# Substitutions in a helical minibinder against a cyanobacterial DjlA-domain protein

Target, a co-chaperone DjlA N-terminal domain-containing protein from Cyanophyceae: MTSDSTRKMIGNWFYRQSLNFKQQPADDVIEYFAKALLIAAKGDRVLSQAERDWVVGLTAAKGGSEQLIEELKNYSADEDVEQVIASHPFSDQGRRTLIYTAIQACGADGEYNEAEKACIRKIAALLKVSEDVVKEIEELCEQEKAQFQKRIKLLYPDGHPLLVEDNNN

Starting design, an 85-residue minibinder: SMEEYFDAREEALEEADDAANARIADLREQVKALLAENPNATKTPEYERVFDAMEKAVEARMKIMNAQNDLEDERFEYELAQAQQ

A model of the two together, with the target as the first chain:
């Protein structure tokens, strides 16, 4: 069980590292992000456990409440994404971050494919984020993925038993 | 004292933030209820009024956050001035 002060310390750390924020945003923002991300990752298919684990883990790292974490473990993601967006005003300060994070969530269990790209464009249209901005975000995500792989190779040139590869035993 | 002044303002801003969060939570539930009752509620005057109220509450919360930042800056400048004497 995580106290409120502890979860806020964790969330403040995460937001400082990820976005250079002084502190985590309000709980309602964290909840809307998490639900929108699960809907985006699901699309018209079945939401994989890997995608759910990715979003739930991210939400915990953002300082999400224990109640929210438990809810997300069982959240069906069957709501219309338009209705989820309509139930909370995404300020200009969160629209692009939602798209950026949704692209990462879509790729959590594999490639960011054409069906997921179409889902992202639907969300972007609802958020009034232009196609040009979406393309810039997608390019950034590709660059970050390459830098992440480069970092792991630099830090563990001979591998490590904990790396997500064939070294599970 | 100036310390008491800063502390009182900090407490007042925390209370305002708590009130804003409670207001936003209430309005969110109202919007959710409208959308559950009518999927096309986004085109109704009732939804527009509630959503507008929610946007204003979120803006107020952002203004409170800016005021908290300003208070931190004011306290820092005061403490720096005291240390330079």
């Amino acid at each position: 069980m995580t106290s409120d002060s502890t979860r806020k310390m964790i969330g403040n750390w995460f937001y400082r590292q990820s976005l250079n924020f002084k502190q985590q945003p309000a709980d309602d923002v964290i909840e809307y992000f998490a639900k929108a991300l699960l809907i985006a990752a699901k699309g018209d298919r079945v939401l994989s456990q890997a995608e759910r684990d990715w979003v739930v883990g991210l939400t915990a790292a953002k300082g999400g409440s224990e109640q929210l974490i438990e809810e997300l473990k069982n959240y069906s993601a069957d709501e219309d994404v338009e209705q989820v967006i309509a139930s909370h005003p995404f300020s200009d300060q969160g629209r692009r971050t939602l798209i950026y994070t949704a692209i990462q969530a879509c790729g959590a269990d594999g490639e960011y494919n054409e069906a997921e790209k179409a889902c992202i464009r639907k969300i972007a249209a609802l958020l009034k984020v232009s196609e040009d901005v979406v393309k810039e975000i997608e390019e950034l995500c590709e660059q970050e993925k390459a830098q992440f792989q480069k970092r792991i190779k630099l830090l563990y040139p001979d591998g490590h038993p904990l790396l997500v590869e064939d070294n599970n035993n | 004292s100036m310390e008491e002044y800063f502390d009182a303002r900090e407490e007042a801003l925390e209370e305002a933030d708590d009130a804003a969060n409670a207001r936003i939570a209430d309005l969110r539930e109202q919007v959710k209820a409208l959308l559950a009752e009518n999927p096309n509620a986004t085109k109704t005057p009732e939804y527009e009024r509630v959503f507008d109220a929610m946007e204003k509450a979120v803006e107020a919360r952002m203004k409170i956050m800016n005021a908290q930042n300003d208070l931190e800056d004011e306290r820092f400048e005061y403490e720096l001035a005291q240390a330079q004497q």

The target site included the loop from Lys22 to Ala26, the nearby helical residues Asp28 and Tyr32, and a stretch from Gln83 to Gln93 running from a helix into a loop. The binder faced it with two helices. All structures and binding outcomes below were computed, and none was measured. Substitutions refer to the binder, and each variant was built from the best design so far and compared with it.

## Binder residues facing target Asp28

The first variant combined Arg28His in helix 1 with Glu55Ile and Asn69Trp in helix 2. Arg28 had lain against target Asp28 and His88 and formed a salt bridge with target Glu31. Glu55 had rested on target Pro89, and Asn69 had grazed target Lys22. The predicted grip on the target loosened sharply. No reliable binding arrangement emerged, so the loss could not be traced to one substitution.

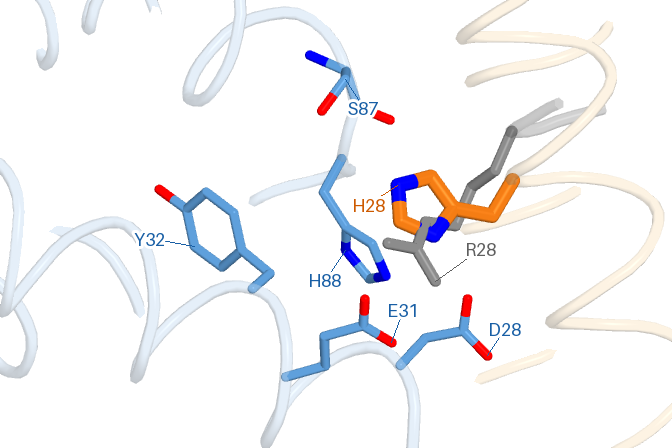
Arg28His near target Asp28, Glu31 and His88, with the old side chain gray, the new one orange and target residues blue. Each close-up shows one of several predicted models, with close polar atoms joined by dashes; only those that persist from model to model count as bonds in the text.

The next variant carried Ala12Glu and Ile24Val, both in helix 1. Ala12 had made no lasting target contact, and Ile24 had only brushed target Asp28. This variant was predicted to be a better binder, and both substitutions were carried forward. Glu12 stayed clear of the target and Val24 remained marginal, so the contacts did not explain the gain.

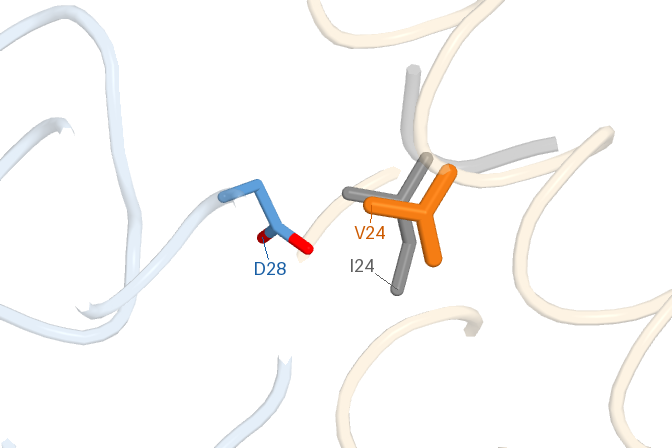
Ile24Val beside target Asp28.

## The target's Gln23 loop and Ser87 patch

Met65Tyr and Asn69Asp altered two helix 2 residues at target Gln23, which Met65 had leaned on and Asn69 had hydrogen-bonded. They made essentially no difference to predicted complex formation and were not kept. Tyr65 still lay against Gln23, while Asp69 had no stable contact, suggesting that the hydrogen bond was dispensable.

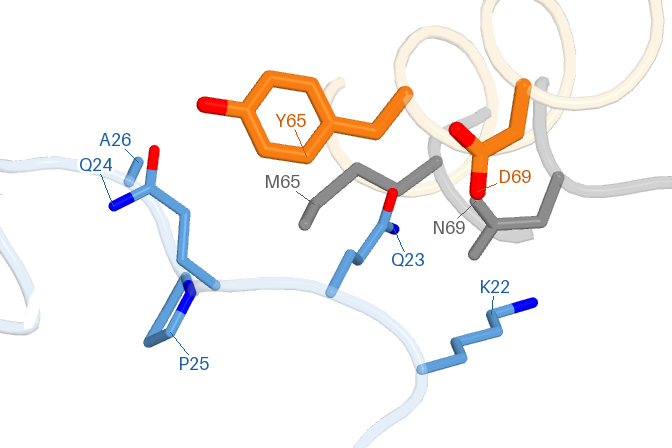
Met65Tyr and Asn69Asp along the target loop from Lys22 to Ala26.

Leu35Tyr was paired with Met65Ile. Leu35, in helix 1, had covered target Ala86 and Ser87 and made a backbone hydrogen bond with target Gln83, while Met65 had contacted Gln23. The pair greatly diminished predicted binding, and the binder could not be placed with certainty. Tyrosine may have been too bulky there, or the β-branched isoleucine may have suited the helix poorly.

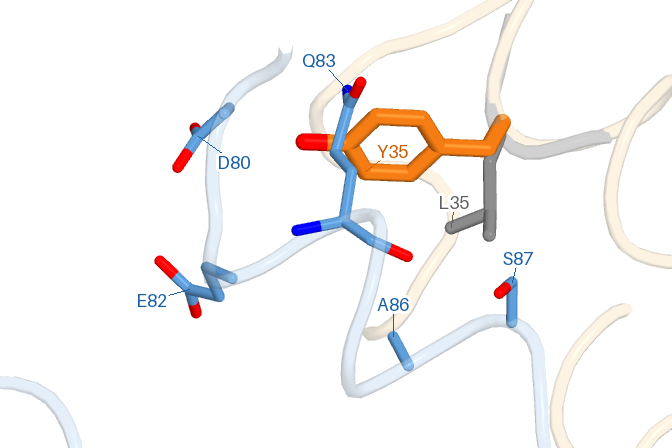
Leu35Tyr near target Gln83, Ala86 and Ser87, with the variant overlaid on the earlier design's pose.

Lys32Ser alone shortened a helix 1 side chain that had just reached target Ser87. The modelled grip loosened. Ser32 touched Ser87 just as lightly, but contacts changed elsewhere. Binder Phe51 moved from target His88 and Pro89 to Ala86, and binder Arg28 lost its salt bridge. Binder Glu55 gained one with target Arg95, and binder Met65 reached target Ala26. The long lysine may therefore have helped set how the binder sat.

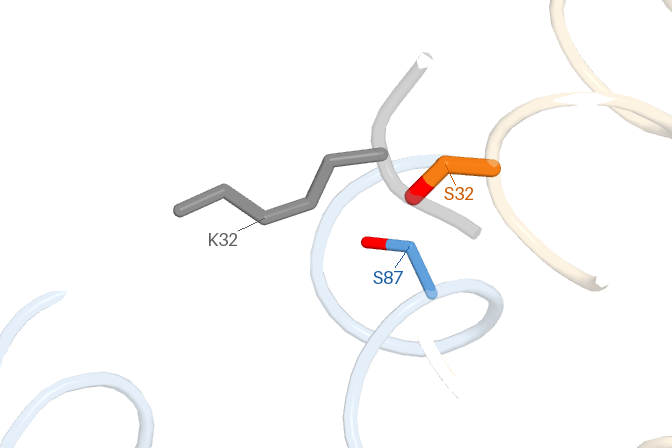
Lys32Ser beside target Ser87.

Val24Lys and Pro39Ala changed two peripheral residues. Val24 had skimmed target Asp28, and Pro39, in the loop between the binder's helices, had skimmed target Gln83. The variant was predicted to be a much worse binder, with no dependable placement on the target. Such faint contacts offered little explanation, although removing the proline could have relaxed the turn that aligned the helices.

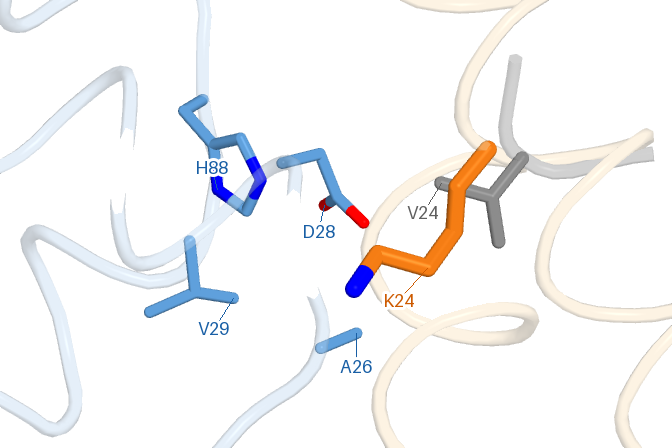
Val24Lys near target Ala26, Asp28, Val29 and His88, with the variant superimposed on the earlier design's pose.

## Around target His88 and Pro89

Glu55Lys reversed the charge of a helix 2 residue that had rested on target Pro89, close to the similarly negative target Asp92. The consequence for predicted complex formation was a gain, and Lys55 was carried forward. It kept the Pro89 contact and formed a salt bridge with Asp92. The likely reason was that repulsion became attraction, while the lysine's hydrocarbon stem still covered the proline ring.

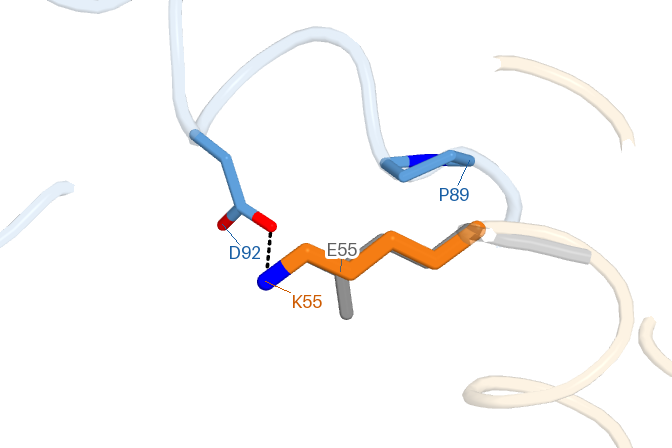
Glu55Lys with target Pro89 and Asp92.

Arg28Leu, Lys55His and Met65Ile were introduced together. Arg28 had contacted target Asp28 and paired with target Glu31, Lys55 had engaged Pro89 and Asp92, and Met65 had lain on Gln23. Predicted binding fell far below that of the best design so far, and the complex was poorly defined. Removing the positive partners of both Glu31 and Asp92 was a plausible cause, but Ile65 could also have contributed.

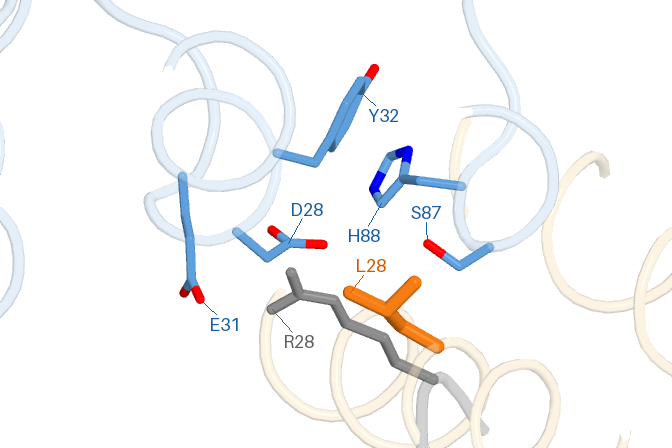
Arg28Leu among target Asp28, Glu31, Tyr32, Ser87 and His88.

Val31Phe in helix 1 was combined with Met54Ser in helix 2. Val31 had sat against target Ser87, and Met54 against target His88 and Pro89. The computed grip loosened greatly. Phe31 spread across target Ala86 to Pro89, while Ser54 retained only Pro89. Binder Val24 reached Pro89 and binder Tyr47 settled against Ala86, but binder Phe51 lost His88 and Pro89, and the Arg28 salt bridge disappeared. The new ring may have displaced Phe51, or serine may have left the patch underfilled.

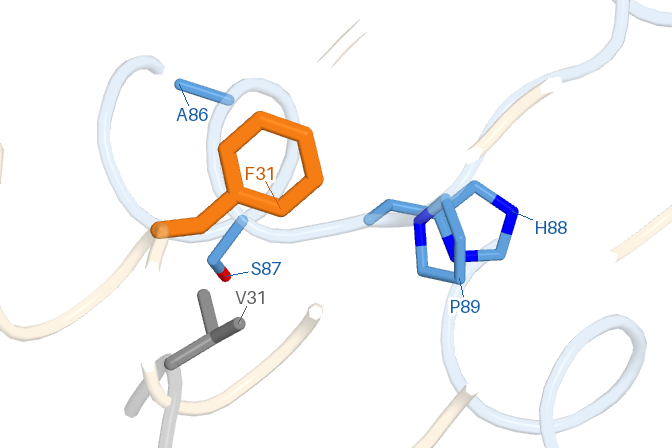
Val31Phe against target Ala86, Ser87, His88 and Pro89.

Arg28Tyr and Lys32Phe placed aromatic rings on successive turns of helix 1. Arg28 had engaged target Asp28 and Glu31, and Lys32 had lightly touched target Ser87. This variant was expected to be a far worse binder, and its position on the target was uncertain. Rigid rings may have fitted this polar surface less well than flexible, charged side chains.

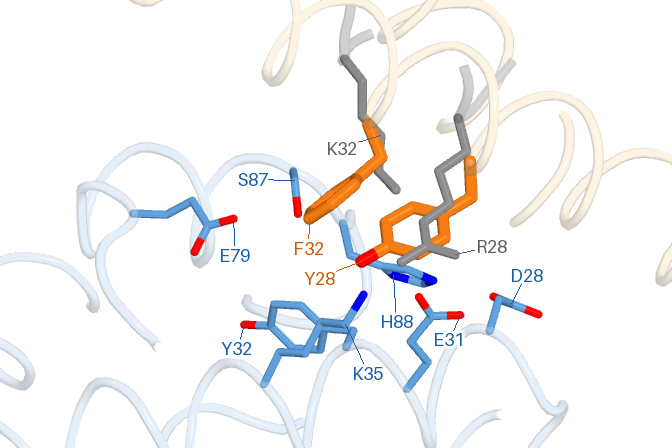
Arg28Tyr and Lys32Phe near target Asp28, Glu31, Tyr32, Ser87 and His88.

Leu35Met, Phe51Leu and Met65Lys spanned the interface. Leu35 had covered target Ala86 and Ser87, Phe51 target His88 and Pro89, and Met65 target Gln23. The result was a large loss in predicted complex formation, with no trustworthy arrangement to inspect. Aromatic rings often stack well on proline and histidine, making the loss of Phe51 a reasonable suspect, though it was not tested alone.

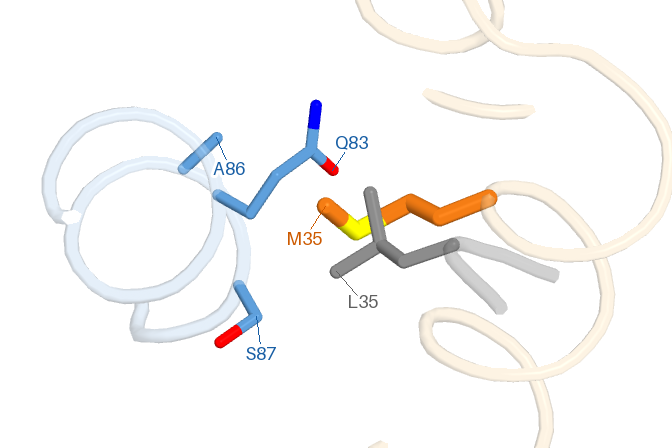
Leu35Met near target Gln83, Ala86 and Ser87.

## From target Tyr32 to the Gln23 loop

Asp17Leu, Arg28Asn and Asp73Glu formed the next variant. Only Arg28 had been in steady contact with the target, at Asp28 and Glu31. The combination conferred improved predicted binding, and all three substitutions were carried forward. Asn28 hydrogen-bonded to target Tyr32, while Leu17 and Glu73 made no persistent contact. The Glu31 salt bridge was thus replaceable. A short amide may have suited this spot, although leucine and glutamate also favor helices more than aspartate does and could have steadied the binder.

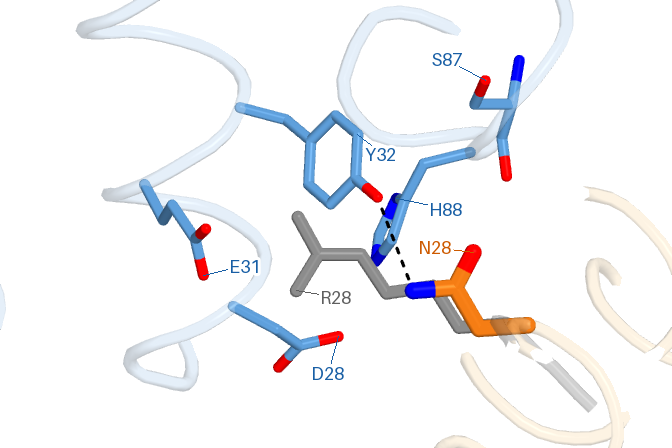
Arg28Asn with target Tyr32 and the nearby Asp28, Glu31, Ser87 and His88.

Met54Leu, Asn66Thr and Asn69His all lay in helix 2. Met54 had contacted target His88 and Pro89, Asn66 had hydrogen-bonded to target Gln23, and Asn69 had brushed target Lys22 and Gln23. The predicted grip neither tightened nor loosened appreciably, and the variant was set aside. Leu54 kept only Pro89 and Thr66 merely grazed Lys22 and Gln23, whereas His69 lay firmly against both. These changes may have been individually minor or mutually offsetting.

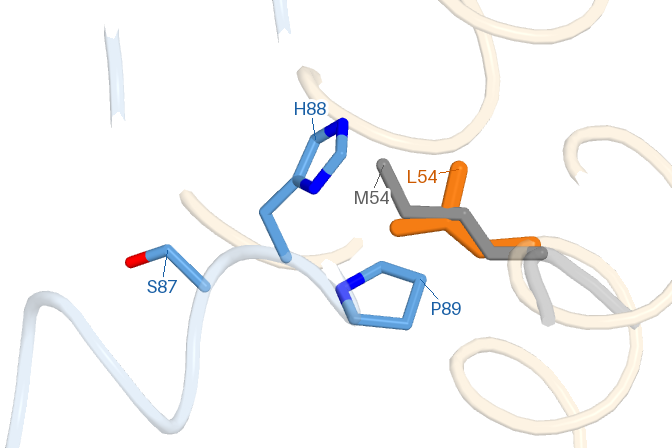
Met54Leu beside target Ser87, His88 and Pro89.

Asn66Thr was then combined with Leu80Ala and Gln84Asn. Asn66 had bonded to target Gln23, while the other two, late in helix 2, had no regular target contact. The variant was predicted to be about as good a binder as the best design so far and was not adopted. Thr66 only skimmed Gln23, and Ala80 and Asn84 stayed off the target, again suggesting that this hydrogen bond mattered little.

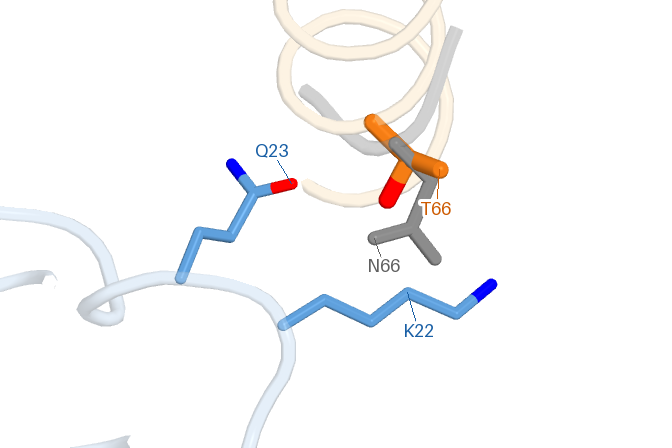
Asn66Thr near target Lys22 and Gln23.

Leu35Met was paired with Asn66Asp. Leu35 had rested on target Ala86 and Ser87, and Asn66 had bonded to target Gln23. Predicted complex formation was about unchanged, and neither substitution was kept. Met35 extended to target Gln83, and Asp66 kept the hydrogen bond while adding a salt bridge with target Lys22. However, binder Val58 lost Pro89, and binder Met65 lost target Pro25 and its backbone bond to Gln23, perhaps cancelling the additions. The tolerance of Met35 here pointed to Phe51Leu or Met65Lys as the likelier source of the earlier loss.

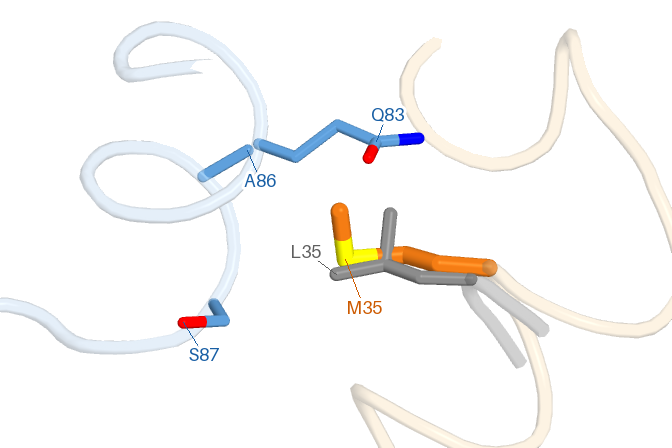
Leu35Met against target Gln83, Ala86 and Ser87.

## The resulting design and the target's preferences

The best design overall carried Ala12Glu, Asp17Leu, Ile24Val, Arg28Asn, Glu55Lys and Asp73Glu. It was predicted to bind far better than the starting design, with a confidently modelled interface.

Final design: SMEEYFDAREEELEEALDAANARVADLNEQVKALLAENPNATKTPEYERVFDAMKKAVEARMKIMNAQNDLEEERFEYELAQAQQ

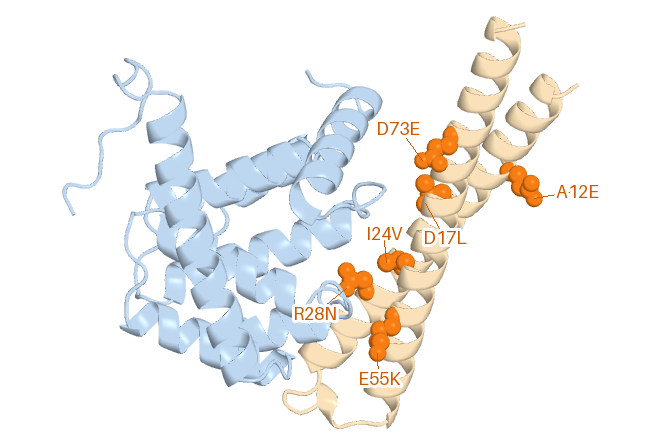
The final complex, with the target pale blue, the binder pale orange and side chains that differ from the start shown as orange spheres.

The predictions favored nonpolar cover over target Ala86 to Pro89. The binder supplied it with a compact Val31, leucine or methionine at 35, an aromatic Phe51, methionine or leucine at 54, and Val58, while its Tyr47 hydrogen-bonded to the Ala86 backbone. Beside this patch, lysine at binder position 55, facing target Asp92, was the only improvement isolated to one substitution. The design also had Asn28 bonded to target Tyr32, and salt bridges from binder Arg61 to target Asp28 and from binder Glu72 to target Lys8, the latter two untested. At the target's Gln23 loop, binder Met62 and Met65 provided packing, tyrosine was tolerated at 65, and positions 66 and 69 accepted several polar side chains.

The predictions argued against an acid at binder position 55 and against shortening binder Lys32 to serine. Less certainly, because these changes came in combinations, they disfavored bulky rings at 31, 32 and 35, histidine, leucine or tyrosine at 28, and isoleucine or lysine at 65. The same caution applied to replacing Pro39, placing lysine at 24 or serine at 54, and any change that took Phe51 away from target His88 and Pro89.